# A minibinder against alpha-amylase

The starting design was a 91-residue minibinder that laid a short strand alongside a strand of Saccharothrix alpha-amylase.

Target sequence, possibly a single domain of the enzyme: MRRAHLALLIGVLALAACGGETPSSDADTPPPTTAQATVTGVVTDSAGLPVSDALVQPRSLDTPPHPVPELAVLSDQQGRYTWHLTPGRYEFTATKDNRTGPPVEAAAEAGRTDELDLRLP

Starting binder: QPLNIRIQPSKRFQKRLEKYFFEFLEEGEYSEEELVEKVADKILYGQPGPDGPGYYELYSEEELEEIREKLKRYLRKQVKKYRKLYEELLQ

This is the structural model for those sequences.
Amino acid sequence: MRRAHLALLIGVLALAACGGETPSSDADTPPPTTAQATVTGVVTDSAGLPVSDALVQPRSLDTPPHPVPELAVLSDQQGRYTWHLTPGRYEFTATKDNRTGPPVEAAAEAGRTDELDLRLP
Amino acid sequence: QPLNIRIQPSKRFQKRLEKYFFEFLEEGEYSEEELVEKVADKILYGQPGPDGPGYYELYSEEELEEIREKLKRYLRKQVKKYRKLYEELLQ
Repeated sequence: MRRAHLALLIGVLALAACGGETPSSDADTPPPTTAQATVTGVVTDSAGLPVSDALVQPRSLDTPPHPVPELAVLSDQQGRYTWHLTPGRYEFTATKDNRTGPPVEAAAEAGRTDELDLRLP
Repeated sequence: QPLNIRIQPSKRFQKRLEKYFFEFLEEGEYSEEELVEKVADKILYGQPGPDGPGYYELYSEEELEEIREKLKRYLRKQVKKYRKLYEELLQ
């Protein structure tokens, strides 16, 4: 599939018609039609305090498994993480200092942002 | 908000890198930076498949730009390895 976007704006000032949107052509490389899912949440320790730099890893529970981006997603200074995934069922874990917390299952739903908090041991 | 991410390749990802580097090395004579850019773009904008999602399906343009720069930095550390492997394969 090829996408050739040549925005030739030269010489069309007199036709300043509204809606200069260029529709996708059949040779277009369009954005995906499948809505992505977002899972976000906070990683906390056993005392309930937010933990930064914790590795958050999803594992697809679907058959066949959905591929996951090859990224290390880390919690920020407020303990928050964000994953963008294809819709499906996933098991999430948080790991810090080679210690991994209990897995938590979540459905990653198309076009939604789902909250999922994770704990470290 | 900036992504709090790093590139963390699996063995499957490294096999995909080998495949892509070899494809471009066979295609023509590219500089190391050109190879890095071509492989990065194939990862981010290539068709989704069993080896990985289409990153462009999952991230905004701003996020993709951030991922692209991190990915290119990683690939710059890798390109000489794959060029050497390719040359050895040809012997």

All structures here were computed, and every statement about binding is a prediction drawn from a modeled interface, not a measurement.

Binder Asn4 and Arg6 made backbone hydrogen bonds with target Leu74 and Ala72. Binder Ile5, Tyr55, Tyr59 and Ile67 gathered around target Leu71, while a binder loop set Pro53, Tyr55 and Leu58 against target Pro69. Between these nonpolar sites, target Glu70 met binder Ser10, Phe13 and Tyr55. This design was the initial reference, meaning the best so far, from which each new design was made and against which it was judged.

## Q8V + L58P

Q8V + L58P was predicted to weaken binding greatly. Binder Gln8 had rested on target Ala72, and binder Leu58 on target Pro69 and Leu85, but the edited binder could not be placed reliably. Proline restricts the backbone and may have distorted the loop, although valine could share the blame.

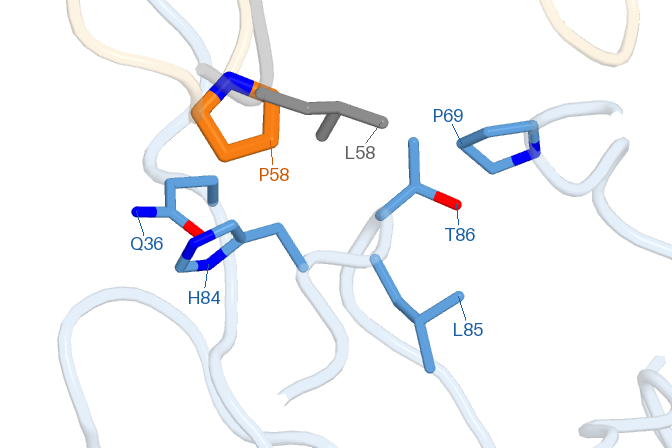
L58P is laid onto the earlier pose near target Pro69, His84 and Leu85, with the old side chain gray, the new one orange and target residues blue. Each close-up shows one of several predicted models, with close polar atoms joined by dashes; the text counts only contacts that most of the models share.

## E57N + L58M

E57N + L58M gave a predicted loss. Binder Glu57 had only grazed the target, whereas Asn57 hydrogen-bonded to target Thr34. Binder Met58 retained target Pro69 and Leu85 and also reached Thr86. These added contacts did not explain the loss, though ordering a flexible methionine may have carried a cost.

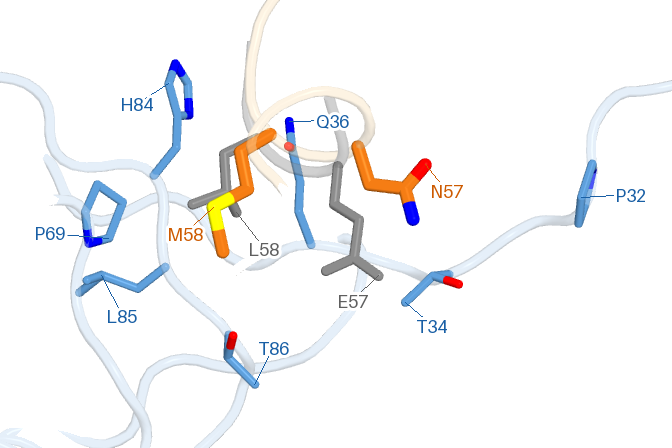
L58M and E57N appear near target Thr34, Pro69 and Thr86, with the old binder laid onto the new pose.

## E57D + Y59M

A large predicted loss followed E57D + Y59M, and no dependable pose emerged. Binder Tyr59 had lain against target Leu71 and His84, whereas binder Glu57 was peripheral. Removing the aromatic ring therefore seemed the likelier cause, though the edits were not separated.

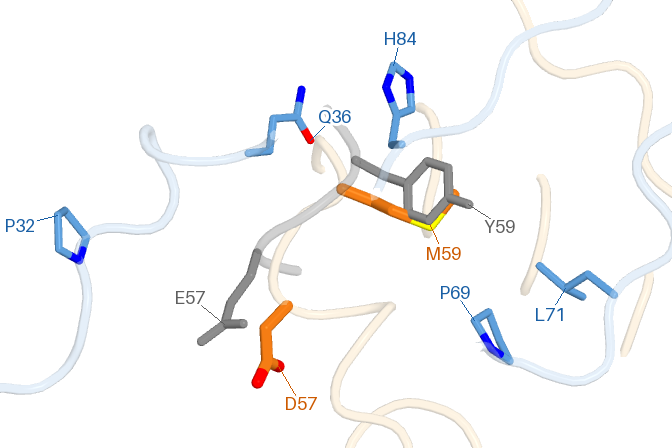
Y59M and E57D are shown with target Gln36, Leu71 and His84.

## P50Y + L58I

P50Y + L58I was predicted to weaken binding. Binder Pro50 had brushed target Pro67, and tyrosine found no lasting partner. Binder Ile58 kept target Pro69 but exchanged Leu85 for His84. The pose moved, and binder Arg16 gained a salt bridge to target Glu70. Isoleucine branches closer to the backbone than leucine and may have fitted this patch less well.

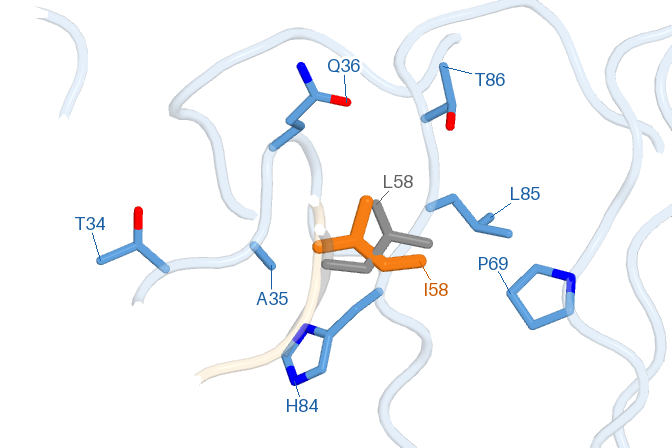
L58I is shown beside target Pro69, His84 and Leu85.

## F13I + Y55Q

For F13I + Y55Q, the predicted loss was large. Binder Phe13 had leaned on target Glu70, while binder Tyr55 had covered target Pro69 and Leu71 and hydrogen-bonded to the backbone between them. With both rings gone, the binder's placement became uncertain, suggesting that at least one helped to seat it.

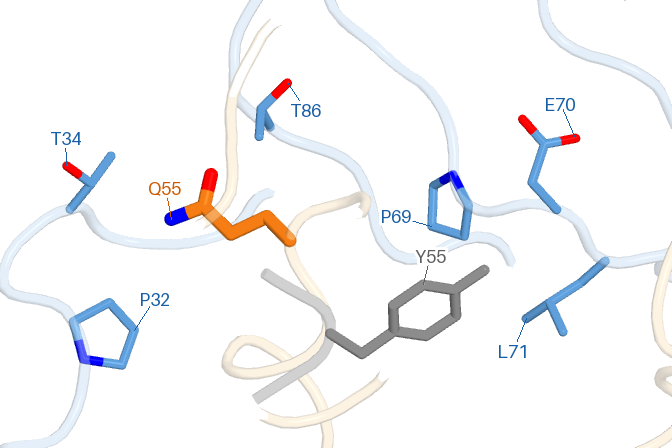
Y55Q is laid onto the earlier pose beside target Pro69, Glu70 and Leu71.

## Y45R + E57L

Y45R + E57L was predicted to strengthen binding, and this design became the reference. Binder position 45 had no persistent contact before or after, and Leu57 only skimmed target Gln36. Elsewhere, target Glu70 gained a salt bridge from binder Arg16 and lost its hydrogen bond from binder Ser10. Both edits made the binder's charge more positive, which may have suited this acidic target.

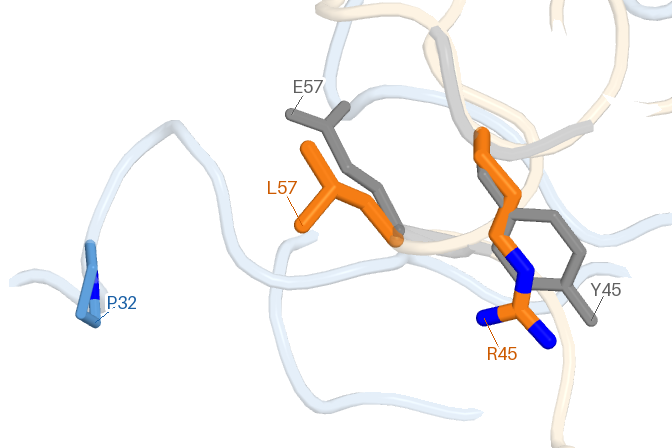
E57L and Y45R are shown with target Pro32.

## Q1S + E32D

Q1S + E32D brought a predicted gain, and both edits joined Y45R + E57L in the new reference. Neither the binder's first residue nor position 32, in its second helix, engaged the target consistently before or after. Direct contacts thus left the gain unexplained.

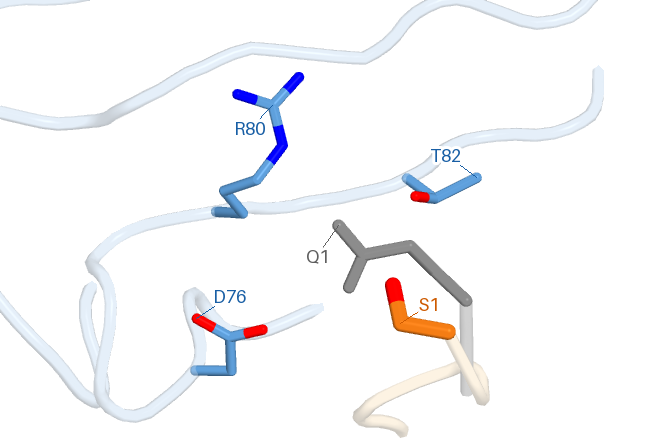
Q1S is shown with target Asp76, Arg80 and Thr82.

## R6E + Q8N

R6E + Q8N was predicted to weaken binding sharply. Binder Glu6 preserved the backbone bond to target Ala72 and added packing on Leu74. In the reference, binder Gln8 touched target Leu71 and Ala72 and made a backbone bond with Glu70, but the shorter asparagine kept only Ala72. Binder Tyr59 also left target Pro69. Either the charge reversal or the shortening could have contributed.

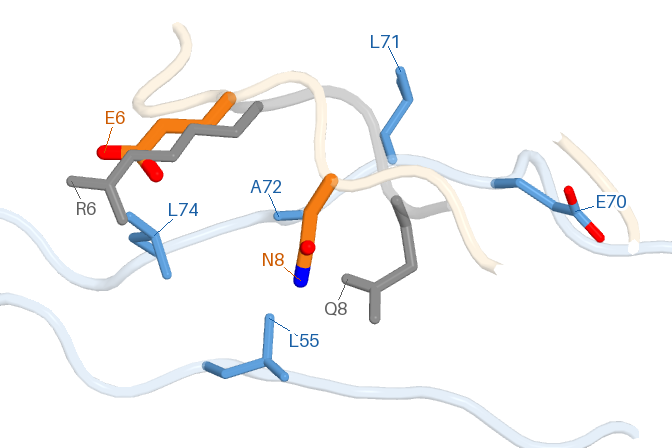
Q8N and R6E are shown along target Glu70, Leu71, Ala72 and Leu74.

## R6E + L85E

R6E + L85E produced a large predicted loss. Binder position 6 still paired with target Ala72, and binder position 85 stayed outside the interface. Yet the pose changed, parting binder Gln8 from target Glu70 and Leu71, and binder Tyr59 from target Pro69. Added negative charge may have been unfavorable near an acidic partner.

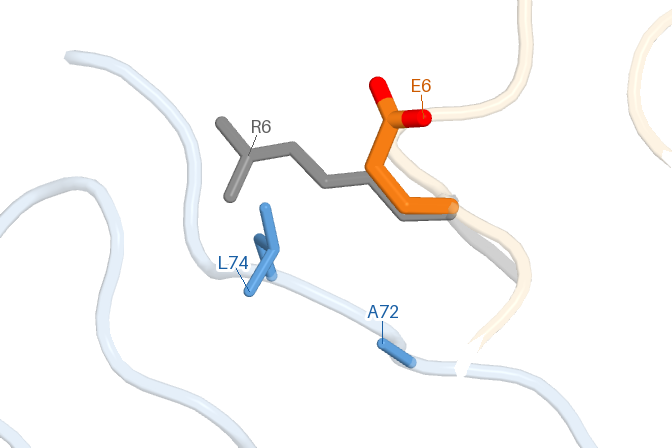
R6E appears beside target Ala72 and Leu74, with the old binder laid onto the new pose.

## R16S + G49W

With R16S + G49W, binding was predicted to weaken greatly. Serine removed the salt bridge from binder Arg16 to target Glu70, while binder Trp49 merely grazed target Pro67 and Thr86. Binder Arg12 took over the bridge in an altered pose, but binder Gln8 and Pro53 lost contacts. Losing either the original bridge or a flexible loop glycine could have unsettled the fit.

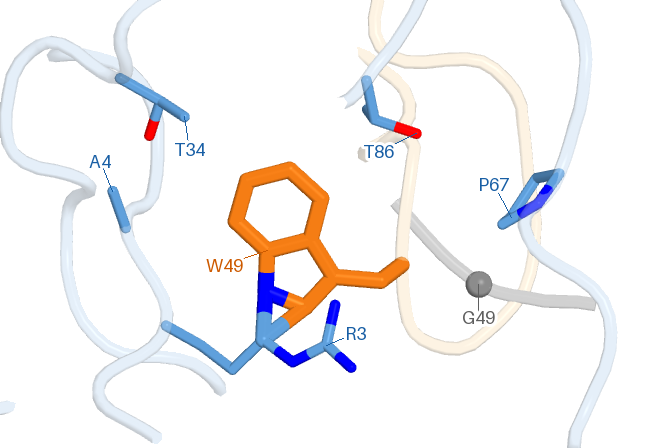
G49W appears near target Pro67 and Thr86, with the old binder laid onto the new pose.

## R73E + Q78N

R73E + Q78N left predicted binding essentially unchanged, and the reference stood. Both positions lay in the binder's third helix, without lasting target contacts. Binder Gln8 lost its hold on target Glu70 and Leu71, suggesting that those contacts were dispensable here. Added negative charge was evidently not costly everywhere.

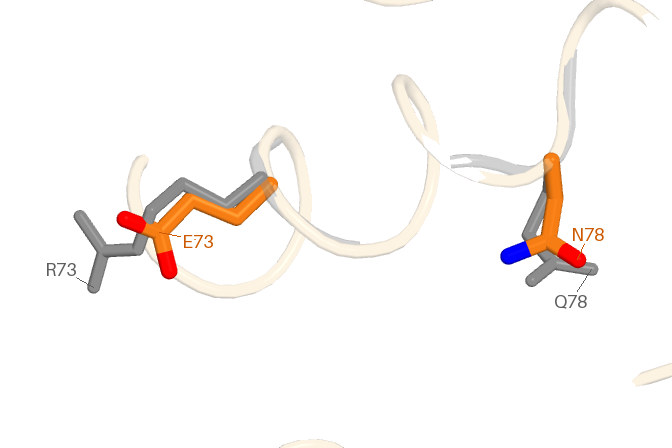
R73E and Q78N appear with the old binder laid onto the new pose and no target residue close enough to draw.

## R6E + E29D

The result of R6E + E29D was a predicted loss. Binder Glu6 kept the backbone bond to target Ala72, and binder position 29 remained unengaged. Binder Gln8 again left target Glu70 and Leu71, and binder Tyr59 left target Pro69. Every design carrying R6E had fared poorly, implicating that edit without isolating it.

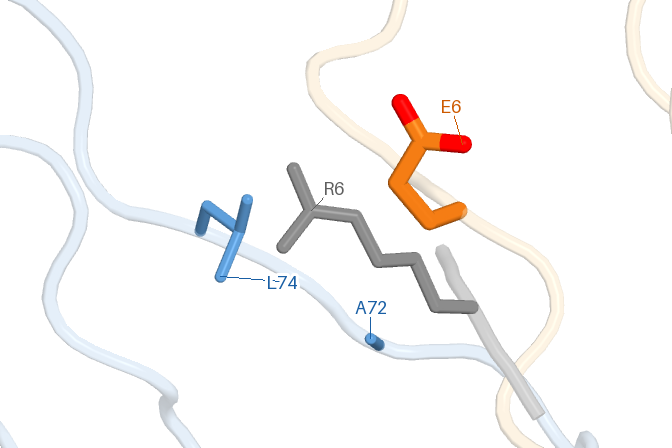
R6E is shown with target Ala72 and Leu74.

## L57Q + E63D

L57Q + E63D was predicted to weaken binding. In the reference, binder Leu57 rested on target Thr34 and binder Glu63 hydrogen-bonded to target His84. Both replacements made only glancing contacts in a displaced pose. Aspartate may have been too short for the bond, and glutamine too polar to replace leucine's packing.

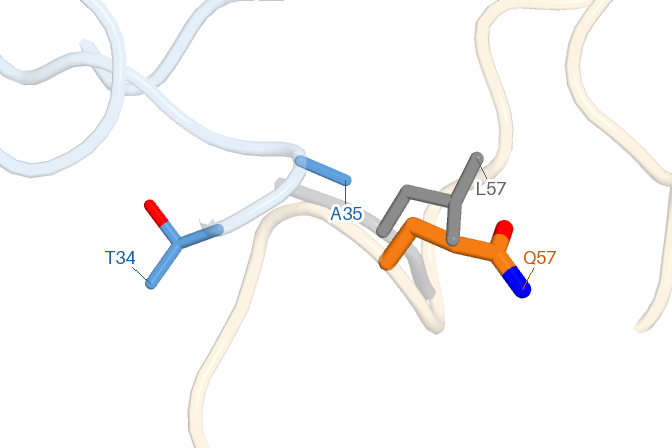
L57Q is shown beside target Thr34 and Ala35.

## R16S + L58F

R16S + L58F led to a large predicted loss. Binder Phe58 met target Pro69, His84 and Leu85, as leucine had, but the binder shifted. Its Arg12 again replaced Arg16 opposite target Glu70, and its Gln8 and Glu63 lost their hydrogen bonds. The substitute bridge seemed insufficient in both R16S designs, although the bulkier ring could also have forced the movement.

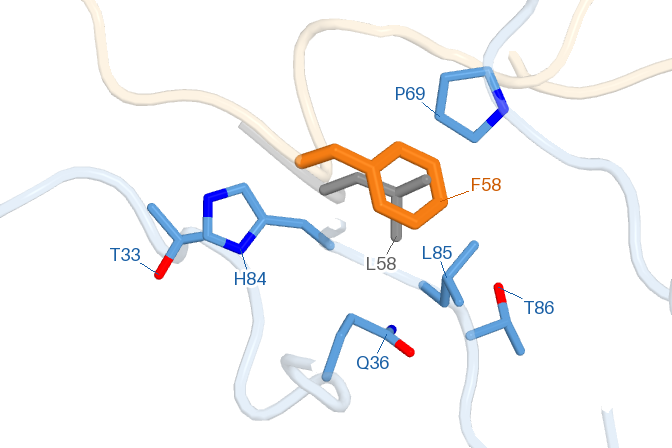
L58F is shown against target Pro69, His84 and Leu85.

## P53D + Y55F

A steep predicted loss came with P53D + Y55F. Binder Asp53 gave up proline's packing on target Pro67 and Pro69. Binder Phe55 still covered target Pro69 and Leu71 but, lacking a hydroxyl, lost the bond to the Glu70 backbone. The pose moved, and binder Gln8, Leu58 and Tyr59 also shed contacts. A charge facing nonpolar rings and a missing hydrogen bond were both plausible causes.

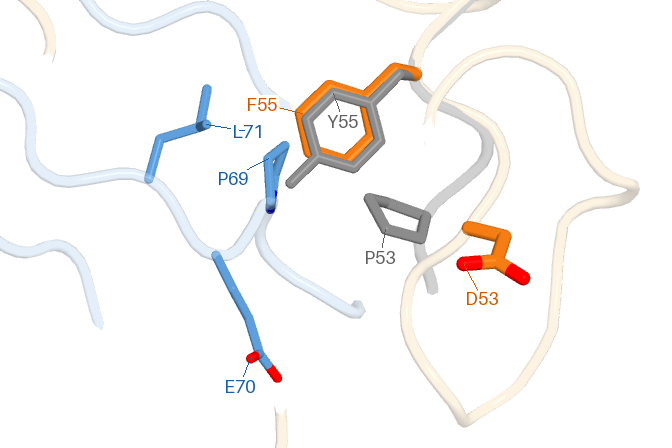
Y55F and P53D appear near target Pro69, Glu70 and Leu71, with the old binder laid onto the new pose.

## Q8S + L44I

Q8S + L44I was predicted to weaken binding severely. Binder Ser8 retained glutamine's contacts with target Glu70, Leu71 and Ala72, and binder position 44 had no regular target partner. Binder Tyr56 and Leu57 picked up target Pro30 and Pro31, while binder Tyr59 lost target Pro69. These modest changes did not readily explain so large an effect.

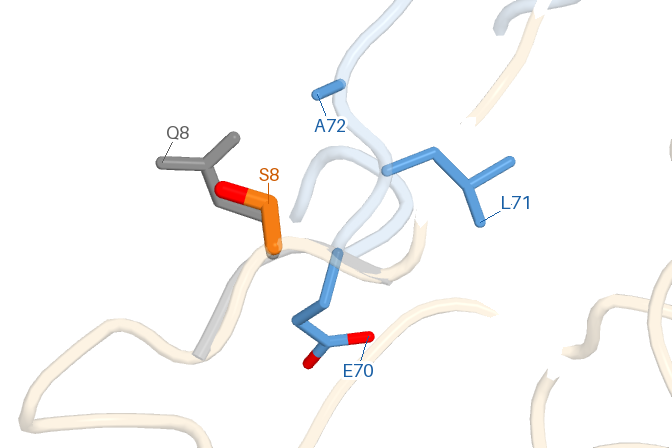
Q8S appears beside target Glu70, Leu71 and Ala72, with the old binder laid onto the new pose.

## S10K + R12L

S10K + R12L gave a large predicted loss. In this reference, binder Ser10 hydrogen-bonded to target Glu70, whereas lysine only brushed target Gln57. Binder position 12 had no stable contact in either form. The pose shifted, and binder Gln8 left target Leu71. Despite its complementary charge, lysine may have been too long for serine's place.

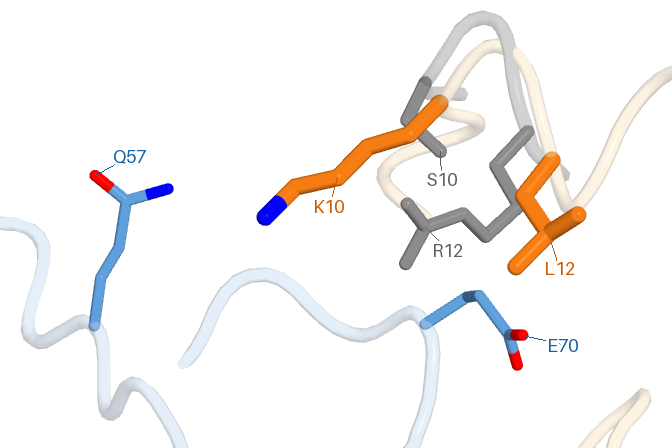
S10K and R12L are shown with target Gln57 and Glu70.

## The final design and what the target favors

The best design carried Q1S + E32D + Y45R + E57L, with a confidently modeled interface and a large predicted gain over the start.

Final binder: SPLNIRIQPSKRFQKRLEKYFFEFLEEGEYSDEELVEKVADKILRGQPGPDGPGYYLLYSEEELEEIREKLKRYLRKQVKKYRKLYEELLQ

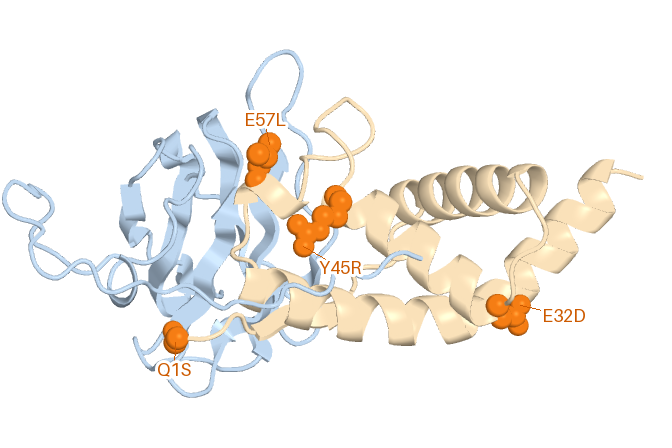
The final complex is shown with the target pale blue, the binder pale orange and the side chains that differ from the start as orange spheres.

The predictions favored keeping the original interface core, with binder Asn4 and Arg6 paired along the target strand and nonpolar side chains covering target Pro67, Pro69 and Leu71. In the binder loop, that meant proline at 53, tyrosines at 55 and 59, and leucines at 57 and 58. Among polar contacts, they favored a small hydrogen-bonding serine at binder position 10 and arginine at 16, alongside Phe13, for target Glu70, and glutamate's reach at binder position 63 for target His84.

Because edits came in pairs, these individual preferences remain inferences. The predictions argued against acidic residues at binder positions 6 and 53, against replacing binder Gln8 or Arg16, against removing the interface's aromatic rings or the hydroxyl of binder Tyr55, and against reshaping binder Leu58, even with another hydrophobic residue. The predicted gains came from edits at the rim or away from the interface that left this core in place.